Side-chain recognition between a minibinder and a YqaJ domain protein

The target is a YqaJ viral recombinase domain-containing protein from Bacilli, or possibly one domain of it.

Target sequence: MSRNDVTRSLSDLVRKKLTNNCTFWAEEVELDFGKARIDFVGFKPFNIMQNGMNAAAIDKGTFSFYEVKSCMADFNSGHGKTFLGDENYLVCERSLAEELYQKGLLPNGVKVLVPNKARTGLIVAFDTSGSFGTWSRRTKSSSELLWNMISARVSNKVETVVCELLEPANES

Starting minibinder, 70 residues: SAELRALAAELQRLADELRQLLSIREGHRIFSSDKNPDDTPYGRYLNAEIAATEAKIQATEDRIAEARRQ

Computed backbone of the complex, before any changes:
Amino acid sequence: MSRNDVTRSLSDLVRKKLTNNCTFWAEEVELDFGKARIDFVGFKPFNIMQNGMNAAAIDKGTFSFYEVKSCMADFNSGHGKTFLGDENYLVCERSLAEELYQKGLLPNGVKVLVPNKARTGLIVAFDTSGSFGTWSRRTKSSSELLWNMISARVSNKVETVVCELLEPANES
Amino acid sequence: SAELRALAAELQRLADELRQLLSIREGHRIFSSDKNPDDTPYGRYLNAEIAATEAKIQATEDRIAEARRQ
């Protein structure tokens, strides 16, 4: 299976998880004016069943960051390791997760998600999120993250609608 | 050609309008207290405006394709 096929397969499982568990999610979310790009970001407002949707539900909400790695070379590239969400996930094949574990290369502050045997969902293979001195802390505000998530979703939609104009230098 | 440049400028204007409408709709969907934000007067208005803008984009793209054949 190619790196692209692995990435697509893993990404489809992430999309399934997000659709089932988050109020709002986006992919290819840019941060820091394009200096970082997160593969997937999910948002869950805080305690809306008890208190309803309001500013506090948004401010106290949970942003989950997902980074998909297809192989060791992809992992070693240094891209896509921005684990600055409230919850942080590294998504990869079980064999890569085990290799990272055996080599002592698992990132701190994450849960490592791998496909289950049937490839119908993702399960936790390793969990470094609670390790002493490895706490991941969200530094971006809810408003900045939501703005960037909206922007990512809108840009993707506009690109699918407006295909002709954006090509004079490139084929599409 | 001058015609293709004018059509490209109009397409860019429409793309900007679509971006704005889509952003407003996303905000409505996220922050609305309604169970189904799309099935409200404002949601229906936004969806109608988006559809109209998309139709204008398609018409402009058709005109660009026609101009390129000449």

The site runs along a helical stretch of the target, where nonpolar I150, V154, V158 and V161 lie beside positively charged R153 and K157, and continues into a loop carrying V162, C163, E164 and L166. The binder meets it with two helices. Nothing here is measured in a laboratory: the structures are computed, and so is every outcome.

1. The first candidate combines A8L in the binder's first helix with E54D in its second. A8 has no steady contact with the target, while E54 forms a salt bridge with target K157. With both replacements, the binder likely ranks below the starting design. No binding arrangement is predicted with confidence. The shorter aspartate may struggle to reach the lysine, but this candidate alone cannot separate the two effects.

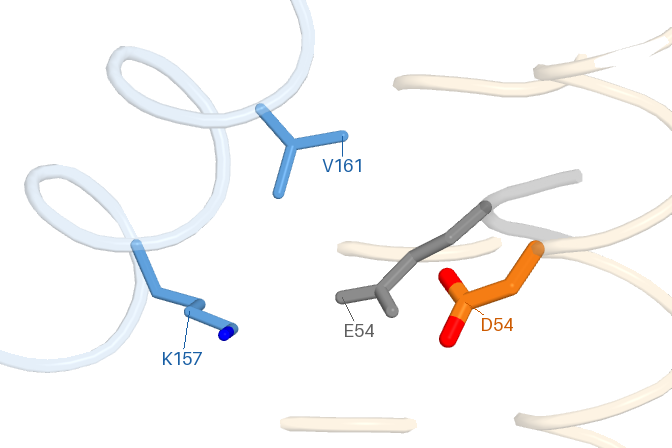
E54D near target K157 and V161, with the old side chain gray, the new one orange and target residues blue. Here and below, any dashes link polar atoms that lie close in one sampled model; a bond that most other predictions lack is treated as absent in the text.

2. E54D is now evaluated alone, shortening the partner of target K157 by one methylene. This binder is predicted to bind far more weakly than the starting design, and its placement is uncertain. Since the charge is preserved, reach seems to matter. The milder loss in the first candidate hints that A8L partly compensates there.

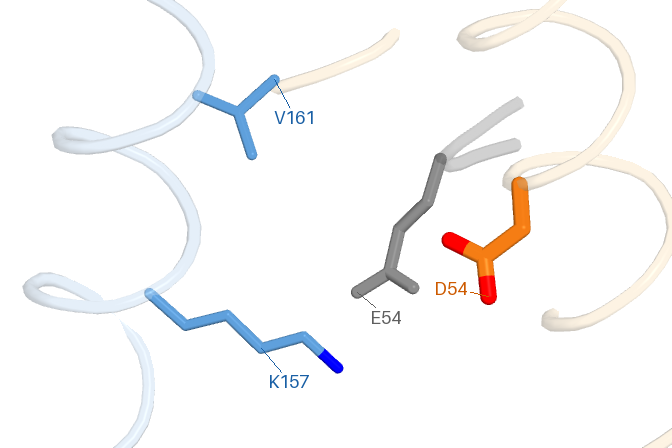
E54D beside target K157 and V161.

3. I57W puts an indole in the second helix, where isoleucine rests against target V161 and V162. Predicted affinity shows a steep decline from the starting design. No dependable complex emerges, but a reasonable inference is that tryptophan is too bulky to fit against these valines.

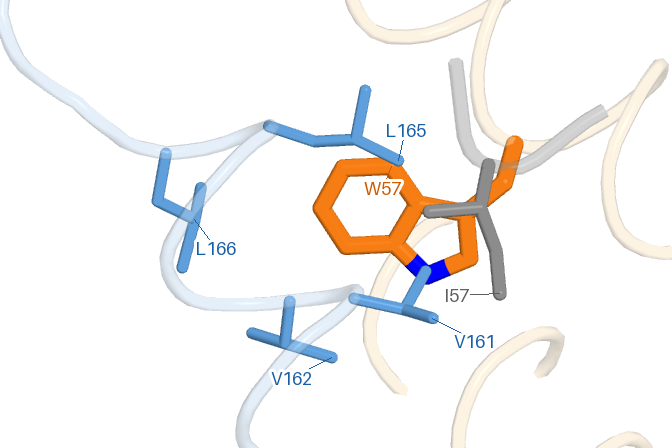
I57W with target V161, V162, L165 and L166.

4. E61M replaces a second-helix glutamate that hydrogen-bonds to the backbone of target C163 and E164. Applied to the starting design, it is predicted to be highly detrimental to binding. The binder has no well-defined position. A carboxylate readily accepts hydrogen bonds from backbone amides, and methionine presumably cannot hold the loop in the same way.

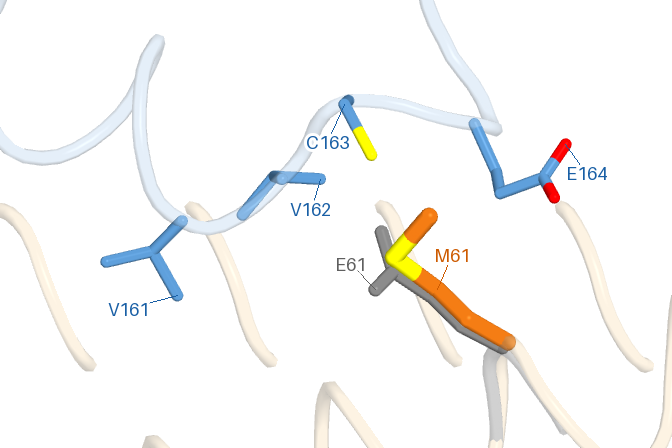
E61M, overlaid on the earlier pose, with target V161, V162, C163 and E164.

5. A15Q enlarges a first-helix alanine that only grazes target V158 and V162. Compared with the starting design, it is expected to produce much looser binding. The modelled complex is unreliable. Alanine's light contact may mark a close approach between the proteins, with little room for a longer, polar side chain.

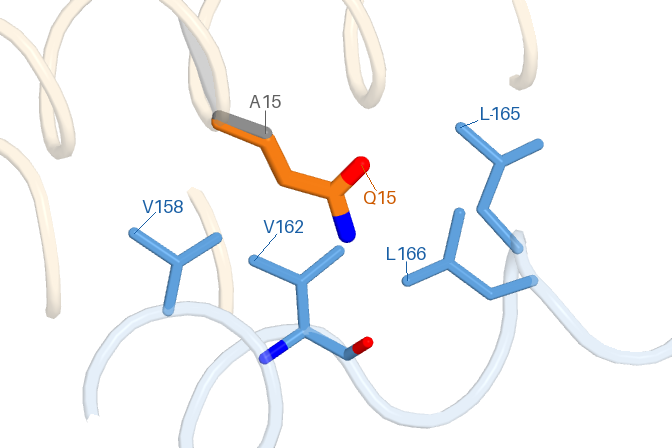
A15Q, overlaid on the earlier pose, with target V158, V162, L165 and L166.

6. E61Y exchanges the glutamate bonded to the backbone of target C163 and E164 for tyrosine. With this replacement, the binder likely ranks far below the starting design. Its contacts cannot be assigned with confidence. Tyrosine can form hydrogen bonds, but a neutral hydroxyl on a rigid ring seems a poor substitute for the carboxylate.

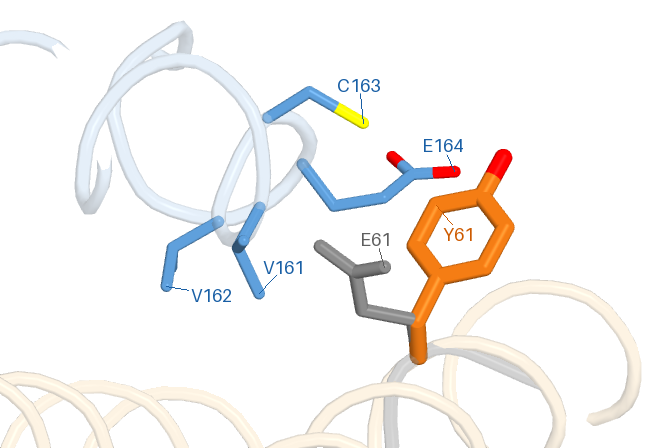
E61Y, overlaid on the earlier pose, with target V161, V162, C163 and E164.

7. A8Q and G27M are evaluated together, at first-helix positions that have no steady target contact. This binder is predicted to bind far more strongly than the starting design, and both replacements carry forward in the best design so far. Q8 brushes target E164, and M27 lightly touches target W147 and I150. Such faint contacts hardly explain so large a gain. Replacing glycine may also steady the helix, but neither replacement can be credited alone.

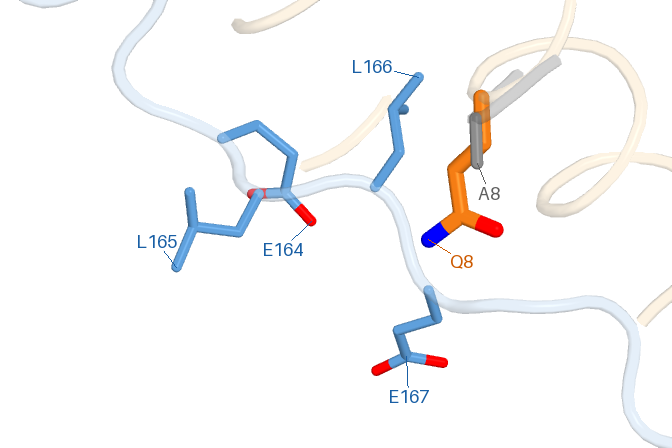
A8Q with target E164, L165, L166 and E167.

8. L11Y accompanies R68A. In the first helix, L11 lies against target V162, E164 and L166; in the second, R68 forms a salt bridge with target E164. Computed affinity falls sharply from that of the best design so far, and no trustworthy arrangement is found. Tyrosine may crowd the loop, and alanine cannot keep the ion pair, so either or both could be responsible.

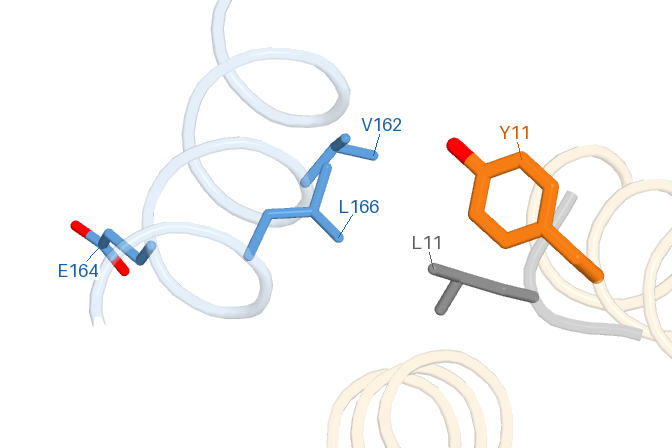
L11Y with target V162, E164 and L166.

9. Q12E and I24N both alter the first helix, where Q12 skims target L166 and I24 has no lasting target contact. Applied to the best design so far, the pair is predicted to be detrimental to binding. Neither new residue steadily touches the target. Binder E26 no longer packs against target R153, and binder R29 is no longer close to that like charge. These opposing changes leave the cause unclear, although asparagine is generally a poor helix former.

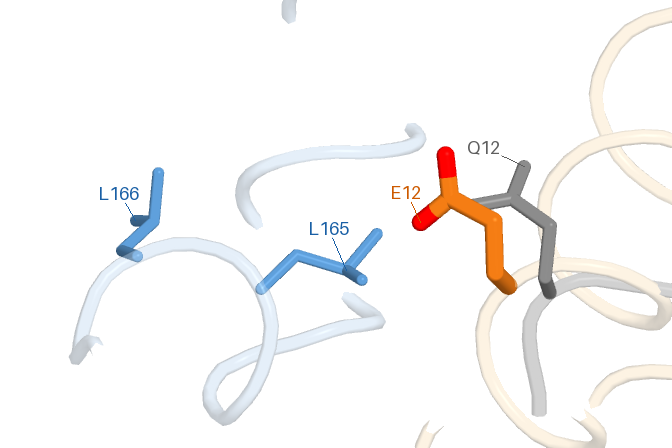
Q12E with target L165 and L166.

10. E61N substitutes a shorter, neutral amide for the glutamate that touches target C163 and bonds to the backbone of C163 and E164. Compared with the best design so far, it produces much looser predicted binding. The binder sits differently, with N61 hydrogen-bonded to the backbone of target L165. Taken with methionine and tyrosine, this suggests that the loop needs glutamate's combination of length and charge.

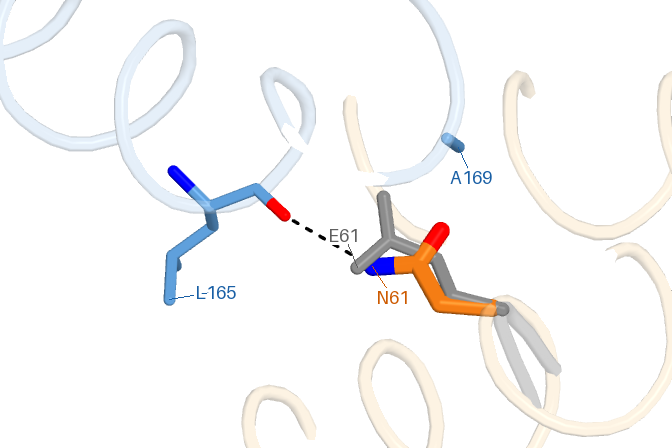
E61N, with the earlier binder overlaid on the new pose, near target L165 and A169.

11. E26H replaces a first-helix glutamate that lies against target I150 and R153 and forms a salt bridge with the arginine. With histidine here, the binder likely ranks far below the best design so far. Its position on the target is unresolved. Histidine is shorter and mostly neutral, so loss of the ion pair is a plausible cause.

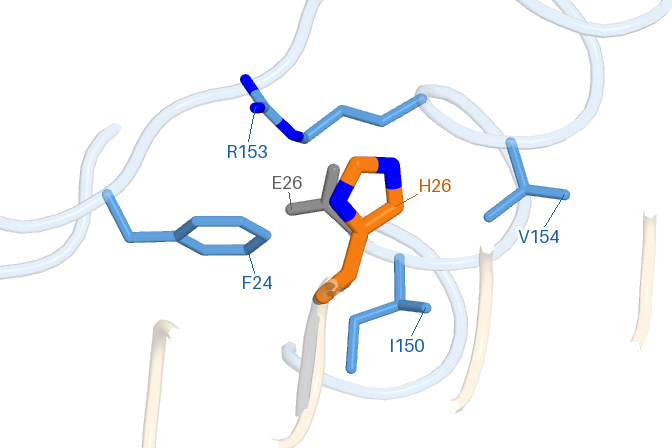
E26H, overlaid on the earlier pose, with target F24, I150, R153 and V154.

12. A15Q is evaluated in the binder carrying Q8 and M27, where A15 just reaches target V162. This candidate is predicted to bind far more weakly than the best design so far, and it yields no convincing complex. The same result in two backgrounds strengthens the inference that space here is limited.

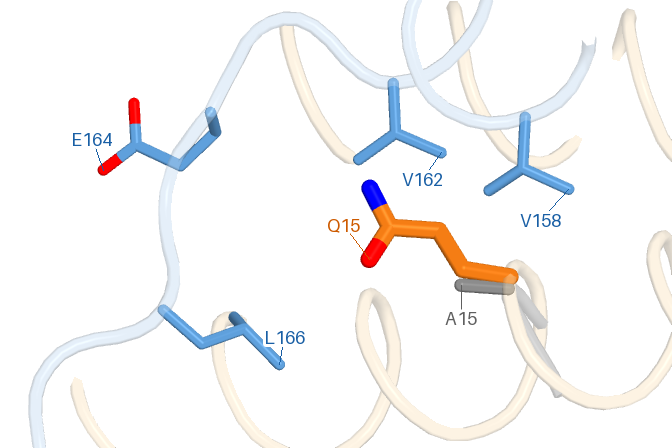
A15Q, overlaid on the earlier pose, with target V158, V162, E164 and L166.

13. Q8E turns the amide that brushes target E164 into a carboxylate of similar size. Predicted affinity shows a large decline from the best design so far. The binder shifts, and E8 has no steady target contact. Repulsion from target E164 is a likely reason, consistent with neutral alanine, leucine and glutamine showing no clear penalty of their own here.

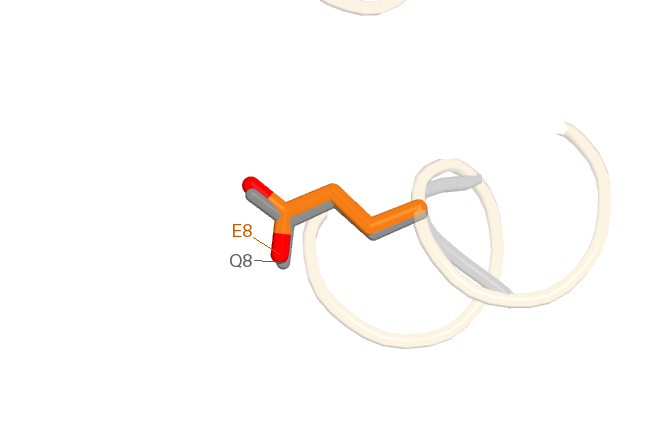
Q8E, with the earlier binder overlaid on the new pose and no target residue close enough to draw.

14. F31L is paired with I57N. In the first helix, F31 rests on target I58; in the second, I57 covers target V161 and V162. Applied to the best design so far, the pair is predicted to be strongly detrimental to binding. No reliable geometry is available. Both replacements reduce nonpolar surface and probably weaken packing, but their shares cannot be separated.

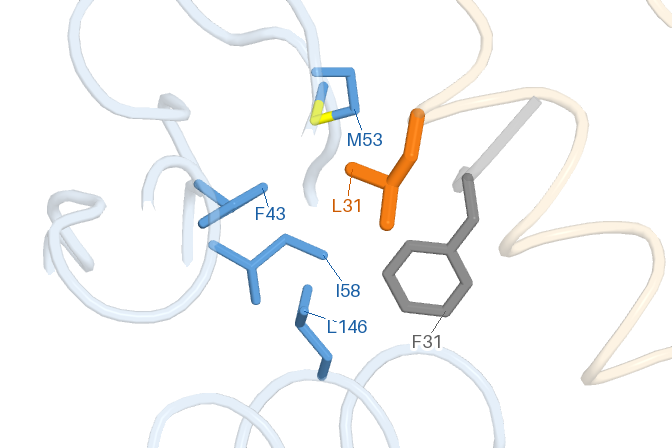
F31L with target F43, M53, I58 and L146.

15. S23F places an aromatic ring in the first helix, where serine makes only glancing contact with target I150 and V154. Compared with the best design so far, it produces tighter predicted binding and is carried forward. F23 packs against target W147, I150, S151 and V154, while binder Q8 gains a hydrogen bond to target E164. The ring probably buries a largely nonpolar patch that serine leaves uncovered.

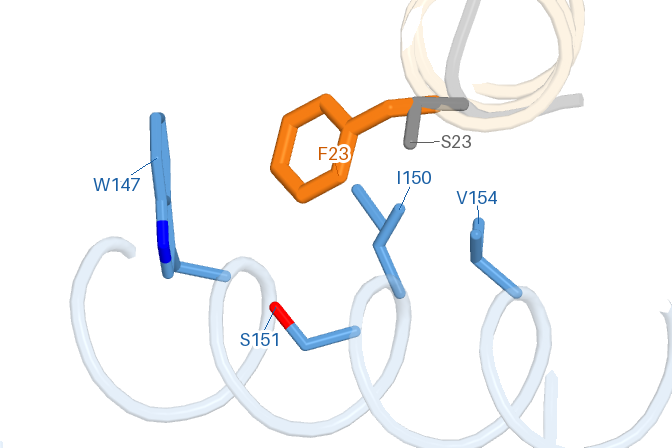
S23F with target W147, I150, S151 and V154.

16. R19K comes with S32R. R19, in the first helix, lies across target V154 and V158, while S32, in a binder loop, has no steady target contact. With these replacements, the binder likely ranks below the best design so far. K19 retains only target V154, and R32 finds no steady partner. Elsewhere, binder F31 gains contact with target L146, and binder Q12 loses its packing against target L166. Reduced coverage of the valines may contribute, though neither replacement is tested alone.

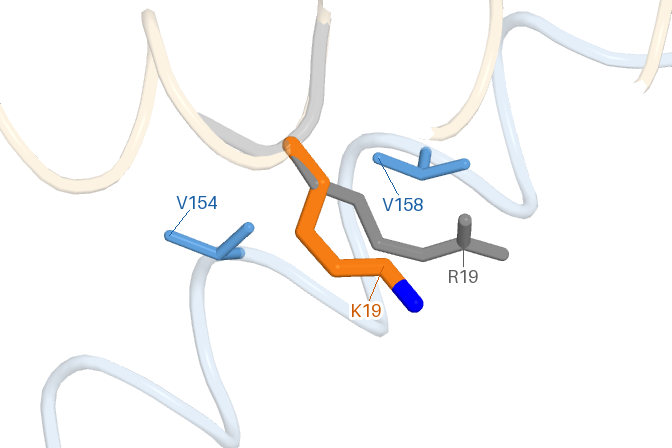
R19K with target V154 and V158.

The best design overall is candidate 15, which carries A8Q, S23F and G27M. It ranks far above the start in predicted binding, and its interface is modelled with confidence.

Final sequence: SAELRALQAELQRLADELRQLLFIREMHRIFSSDKNPDDTPYGRYLNAEIAATEAKIQATEDRIAEARRQ

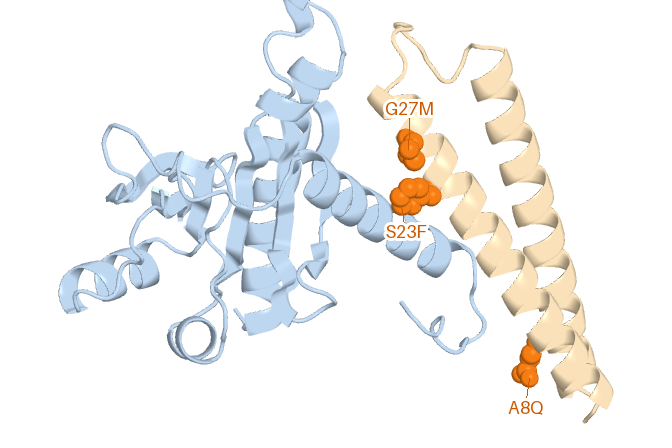
The whole final complex, with the target pale blue, the binder pale orange and side chains that differ from the start as orange spheres.

The predictions favor a nonpolar face along the target's helical stretch. Binder L18, L22, I57 and the long side chain of R19 cover its valines, while F23 supplies an aromatic ring against target W147 and I150. At one end, binder M27 and I30 also meet target I150, and F31 meets target I58; at the other, binder L11 lies against the target loop. L18, L22 and I30 are never varied, so their roles rest on modelled contacts alone.

Around this face, the predictions favor polar side chains matched in both charge and reach: glutamates at binder positions 26 and 54 for target R153 and K157, and at 61 for the backbone of target C163 and E164. Binder R68 and neutral Q8 serve as partners for target E164. The predictions disfavor shortening or neutralizing those glutamates, placing an acid at position 8, and enlarging A15 to glutamine or I57 to tryptophan. Added bulk is best supported at position 23, where a small side chain leaves nonpolar target surface within reach.